# Designing a minibinder for a bacterial four-helix bundle

The target, a bacterial four-helix bundle protein, poses a problem of mixed chemistry: its helices display leucines and isoleucines right beside glutamates and arginines. A binder has to cover the greasy patches without stranding charged groups away from water. All structures and effects described here come from a prediction model, and real binding may differ.

Target sequence: MGDSSFRDLKVWQRAIELSVAIYRMTGAFPREEMYGLTAQLRRADVSIASNIAEGYGRMSAKEYTYFLGIARGSTLEVQTHLVIAKELGFADEANLQRTEGLAHEVGKMLWAMLNKL

Starting minibinder: MSLEEITEEARLLAEENRDLADSPEKQEYFVLDFVIAVKLSMGEDEDVRELVKRYLEVVKKVDPKVAEVLSKYSVDEIVEKVRKIQ

This is the structural model for those sequences.
Amino acid sequence: MGDSSFRDLKVWQRAIELSVAIYRMTGAFPREEMYGLTAQLRRADVSIASNIAEGYGRMSAKEYTYFLGIARGSTLEVQTHLVIAKELGFADEANLQRTEGLAHEVGKMLWAMLNKL
Amino acid sequence: MSLEEITEEARLLAEENRDLADSPEKQEYFVLDFVIAVKLSMGEDEDVRELVKRYLEVVKKVDPKVAEVLSKYSVDEIVEKVRKIQ
Repeated sequence: MGDSSFRDLKVWQRAIELSVAIYRMTGAFPREEMYGLTAQLRRADVSIASNIAEGYGRMSAKEYTYFLGIARGSTLEVQTHLVIAKELGFADEANLQRTEGLAHEVGKMLWAMLNKL
Repeated sequence: MSLEEITEEARLLAEENRDLADSPEKQEYFVLDFVIAVKLSMGEDEDVRELVKRYLEVVKKVDPKVAEVLSKYSVDEIVEKVRKIQ
């Protein structure tokens, strides 16, 4: 009971790793992106971990599916913007590849969790 | 999830990030980005093309560099590229 927490979920832990990677990567983006691509990536990122945690606390399958669905959609949002950032050359290749890998892993984990319902 | 539920969640998230979305255009950019991504992640294609058309108009005002990248692609190509990411 006392050790049952969303913090023990591997998907949540990976989402936190993704957040660190996104913050690190977007810190190097051009300043004019503060209200553009940087804002979109950071907002979508916050949505991933928060909705995983929210869904974990729900007792109904409908609410669980709702929150994890949002988290998965926000993960796709991140992945899409990483492709755009790559085309624009805003991030170094190593940071981009690491961030893409984390986002892909989170997305796969969320898909698996949603398909167990 | 209905489009209404997705849109309402997007609106609430935009309000929570008001200092980074401080104009109607930036708020719409956030909402459309979120709604399109959620719909496509769920395999829901209805009305997505119209949402992407509006997104492309809004992004020209918010982030011209992103708009320039996206201008290389048709609406259908954008939808397909996003689907392939998953």

Every change is made in the binder and compared with the baseline, the best design up to that point.

## The central helix and its neighbours

The first variant combines M1L, D33K and V69H, and predicted affinity decreases sharply. No reliable complex emerges. In the baseline, M1 rests on target Y66 and I70, V69 on target E87 and L88, and D33, in the central helix 3, hydrogen-bonds to target Q40 and H81. Lysine might seem a good partner for the target's nearby E77, but it cannot accept hydrogen bonds as aspartate does. Any of the changes could be responsible.

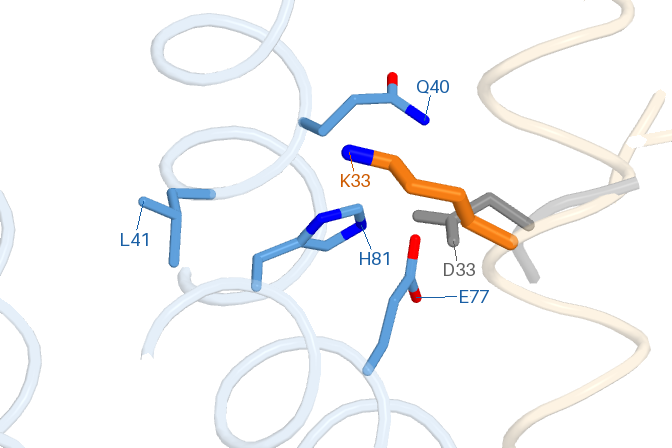
D33K overlaid on the earlier pose near target Q40, E77 and H81, with the old side chain gray, the new one orange and target residues blue. Each close-up shows one of several predicted models, with close polar atoms joined by dashes; a bond that most other predictions lack is treated as absent in the text.

V66W is predicted to impair binding severely. This helix 5 valine sits against target I84, and with tryptophan the model finds no convincing placement. The indole is probably too bulky for the space.

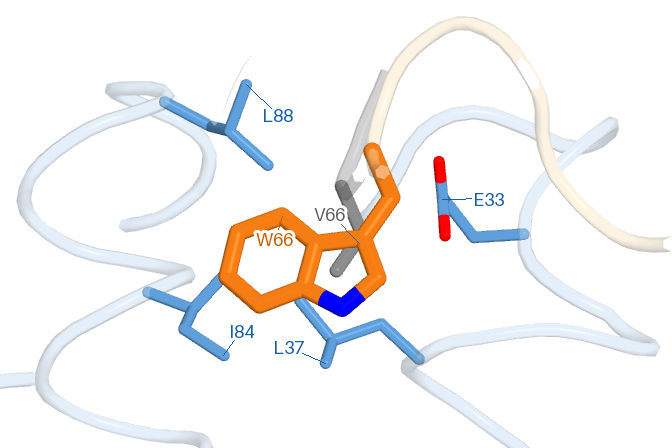
V66W on the earlier pose, beside target L37, I84 and L88.

With D33L and I85L, the design underperforms badly in silico. Docking again becomes uncertain. Leucine at 33 cannot make the aspartate's hydrogen bonds, while the helix 6 change reshapes a side chain lying on target L76, Q79, T80 and V83.

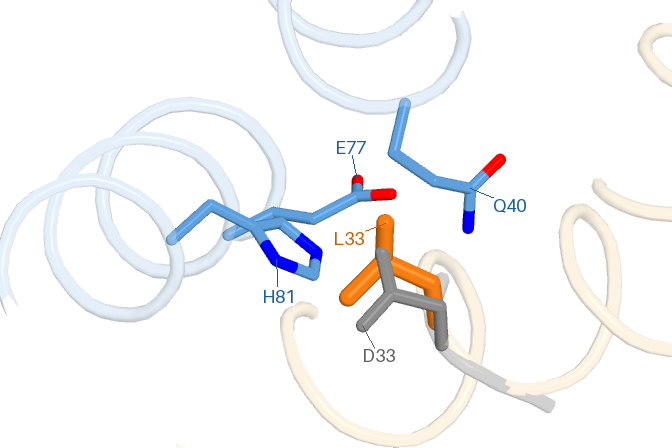
D33L on the earlier pose, near target Q40, E77 and H81.

I85L alone is superior by the score and becomes the baseline. Leucine keeps the same neighbours and adds a backbone hydrogen bond to target Q79, perhaps because moving the branch point lets the helix settle differently. This makes D33L the likely cause of the previous loss.

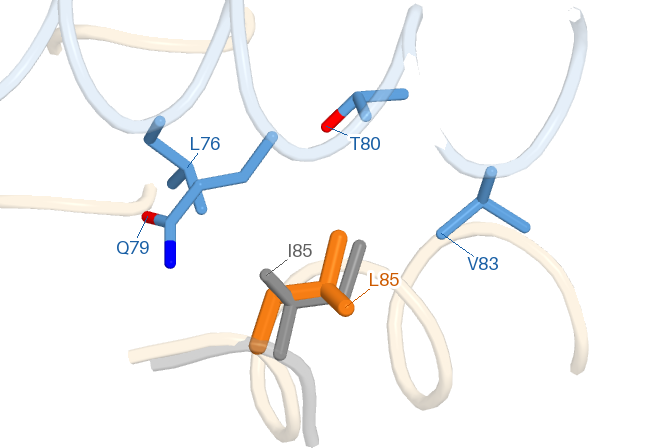
I85L against target L76, Q79, T80 and V83.

## Around the target's R43 and the central helix

Combining N17D, K65I and L85M decreases predicted affinity. D17, in a loop, forms a salt bridge with target R43, but binder D33 loses its own bridge to that arginine. I65 still touches target L88 while giving up the lysine's bridge to target E32, and M85 reproduces the leucine's contacts. The lost charge pairs may outweigh the new one.

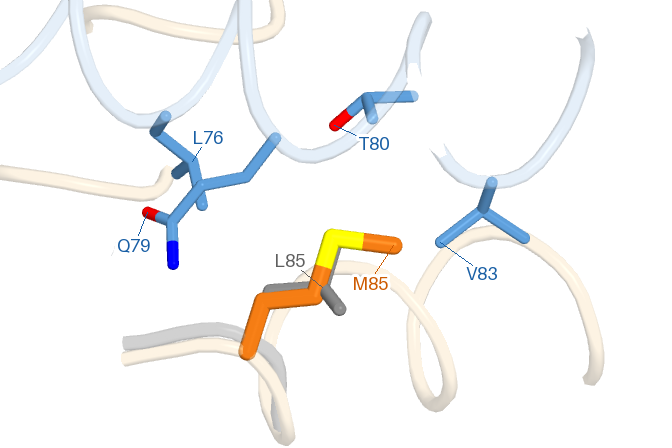
L85M with target L76, Q79, T80 and V83.

A variant with N17E, A37F and S41A outperforms the baseline in silico, and all three changes carry forward. Where alanine reached only target E77, F37 spreads over L76, E77 and T80, plausibly burying more surface. E17 stays against target R43, and A41 against target R72, though without the earlier backbone hydrogen bond. Binder D19 and L20 also engage R43, the former through a salt bridge. No change can be credited individually.

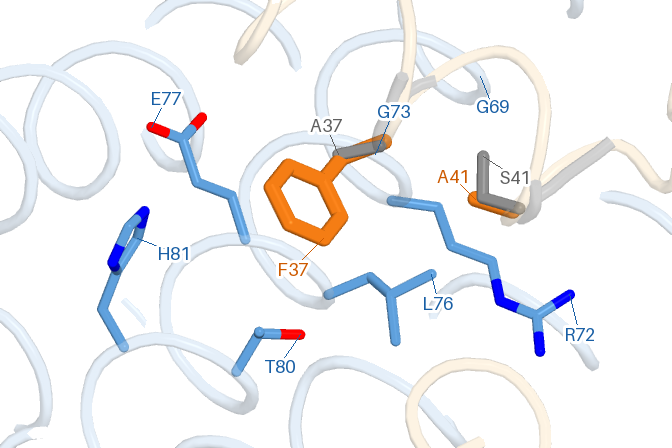
A37F and S41A beside target R72, G73, L76, E77 and T80.

Predicted affinity decreases steeply with E17Y and F30N. Both original residues lie against target R43, and neither replacement holds a stable contact. The binder shifts, and its D19 bridge disappears. Removing an acid and an aromatic ring, both good companions for arginine, may unsettle this region.

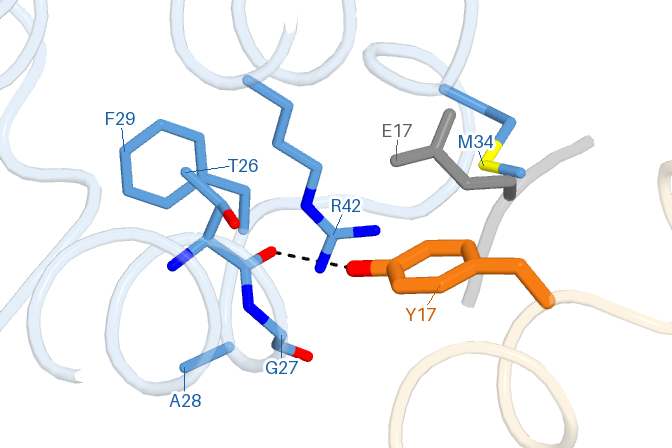
E17Y near target F29, M34 and R42, with the old binder overlaid on the new pose.

## The chain ends and the target's I70

M1E with F34V is far inferior by the score. E1 still touches target Y66 but lets go of G69 and I70, and V34 in helix 3 loses the phenylalanine's hold on I70. Uncovering this hydrophobic patch is a plausible cost, and the distant bridge from binder D19 to target R43 goes too.

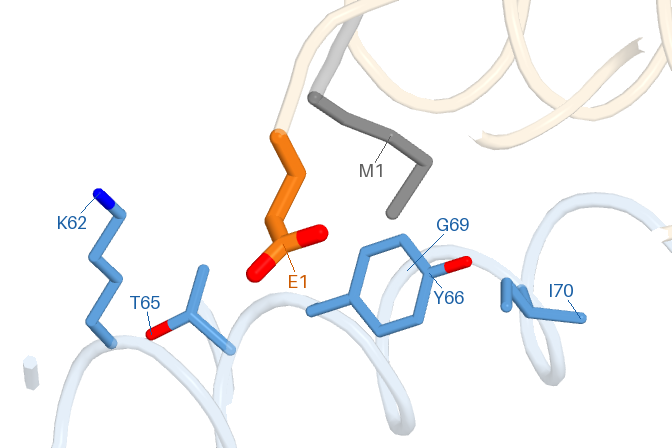
M1E beside target Y66, G69 and I70.

K84S leaves predicted affinity essentially unchanged, so the baseline stays. Neither side chain at this helix 6 position engages the target steadily. Binder K26 slips off target Y35 at no apparent cost.

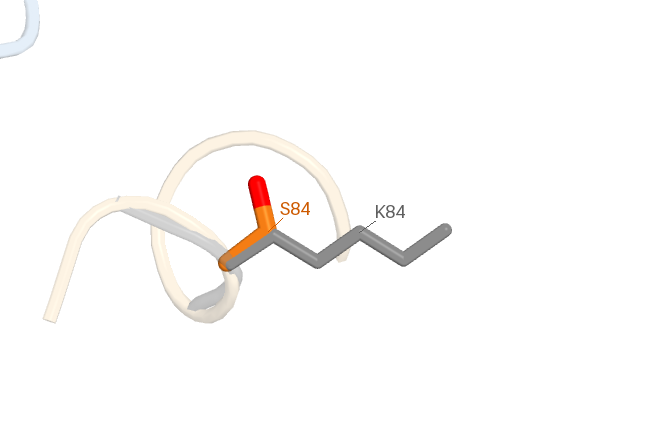
K84S, with no target residue close enough to draw.

Together, V69F and L85A are predicted to impair binding greatly. The model offers no trustworthy complex. Phenylalanine may crowd the spot where valine meets target I84, E87 and L88, while alanine is probably too short to cover target T80 and V83. Either could suffice.

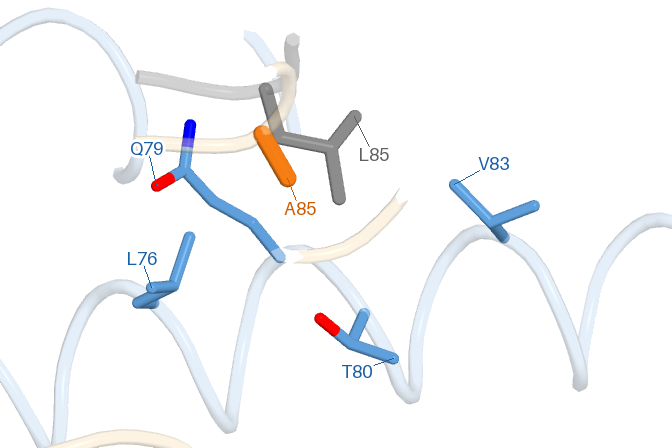
L85A on the earlier pose, facing target L76, Q79, T80 and V83.

## The target's arginines

D19K underperforms by a wide margin in silico. The helix 2 aspartate touches target Y35 and pairs with R43, whereas lysine keeps no lasting contact, and binder L20 leaves R43 as well. Replacing attraction with repulsion is the natural reading.

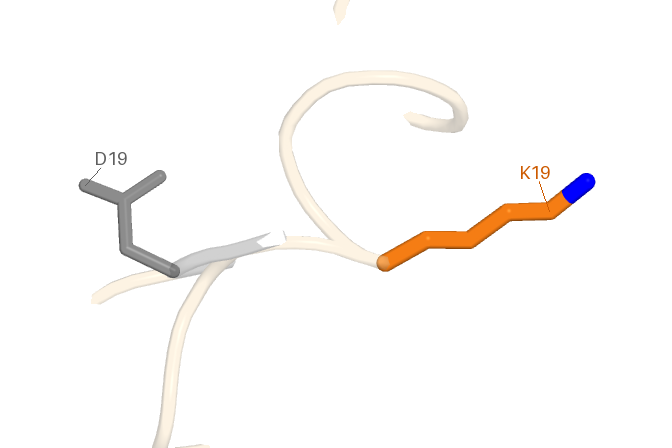
D19K with the old binder overlaid on the new pose and no target residue in drawing range.

The pair V82I and Q86M is inferior by the score. Both positions still touch target L76, but the terminal methionine loses the glutamine's hydrogen bond to target R72. Binder K72 also loses its bridge to target E87. The extra hydrophobicity apparently fails to compensate.

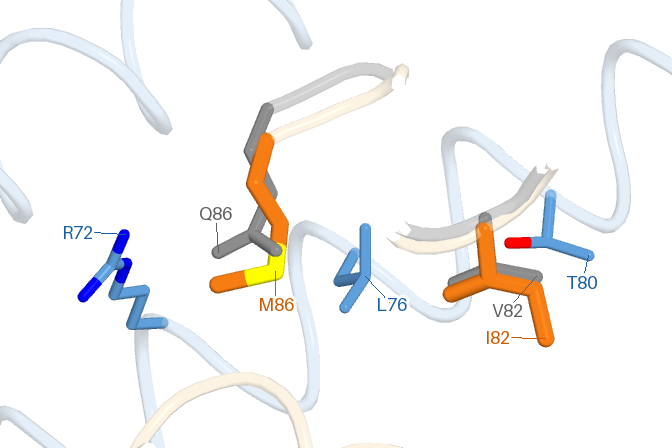
V82I and Q86M near target R72, L76 and T80.

For E17Q, L20K and Q86S, predicted affinity decreases a great deal. Q17 remains on target R43, but K20 does not, and binder D19 loses its salt bridge there. S86 only grazes target R72 and L76. Making the R43 neighbourhood more positive and shortening R72's partner could both contribute.

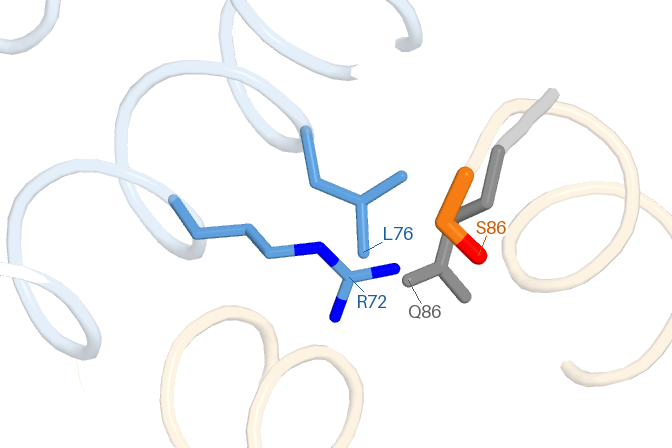
Q86S beside target R72 and L76.

## The rim and the hydrophobic contacts

E9R with V79I is predicted to improve binding, and both changes join the baseline. In helix 1, R9 merely brushes target Y66 and I70, as glutamate did, and now N51 too. Position 79 in helix 6 has no regular target contact before or after. The contacts do not explain this gain.

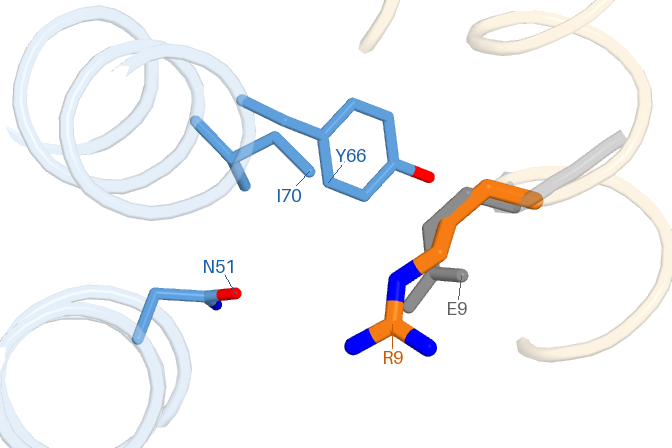
E9R near target N51, Y66 and I70.

L20A causes a large decrease in predicted affinity. Leucine lies against target R43, while alanine only skims target Y35, and the salt bridge that binder E17 now makes to R43 is lost. The leucine may hold the arginine in place for its acidic partners.

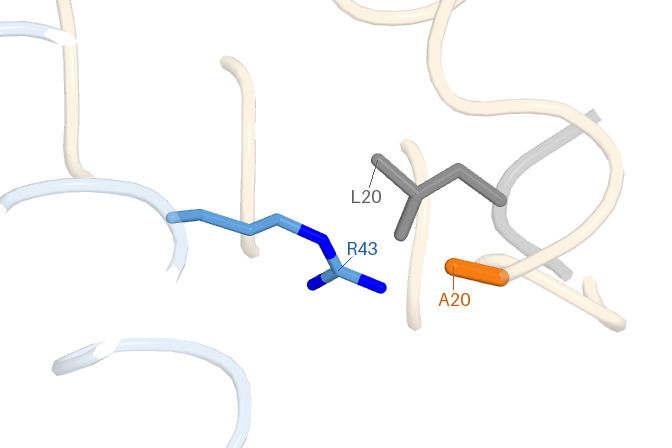
L20A and target R43, with the old binder overlaid on the new pose.

A variant carrying F37H, L85M and Q86W falls far below the baseline in silico. The binder moves, and none of the new residues keeps a firm contact. Gone are the phenylalanine's cover of target G73, L76, E77 and T80, the leucine's contacts around target Q79, and the glutamine's bond to target R72. Methionine preserved the contacts at 85 earlier, so the more polar H37 and bulky W86 are the likelier suspects.

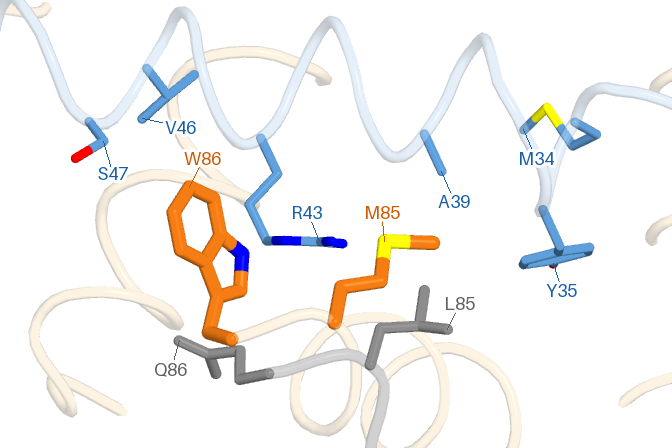
L85M and Q86W near target Y35, A39 and R43, with the old binder overlaid on the new pose.

## What this target wants

The best design carries E9R, N17E, A37F, S41A, V79I and I85L. It is far superior to the start by the score, with a confidently modelled interface.

Final sequence: MSLEEITERARLLAEEERDLADSPEKQEYFVLDFVIFVKLAMGEDEDVRELVKRYLEVVKKVDPKVAEVLSKYSVDEIIEKVRKLQ

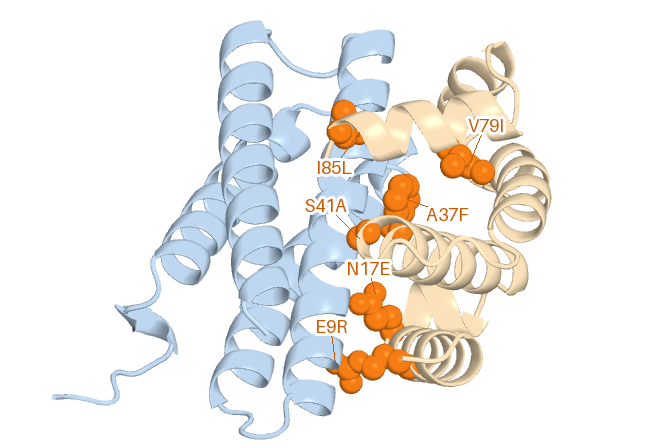
The final complex, with the target pale blue, the binder pale orange and side chains that differ from the start as orange spheres.

The predictions favor surrounding target R43 with the binder's acidic E17 and D19 and hydrophobic L20 and F30. Single changes give the clearest support to D19 and L20, along with leucine at 85 against target T80 and V83, and valine rather than tryptophan at 66 against target I84.

On evidence from combined changes, they also favor binder F37 across target L76 and T80, F34 on target I70, M1 on target Y66 and a compact V69 by target L88. The polar partners worth keeping are binder D33 for target H81, K65 for target E32 and Q86 for target R72.

The modelled results argue against placing positive charge near target R43, trimming the hydrophobic contacts, adding bulky rings on helix 5, or trading hydrogen bonds and salt bridges for greasy side chains.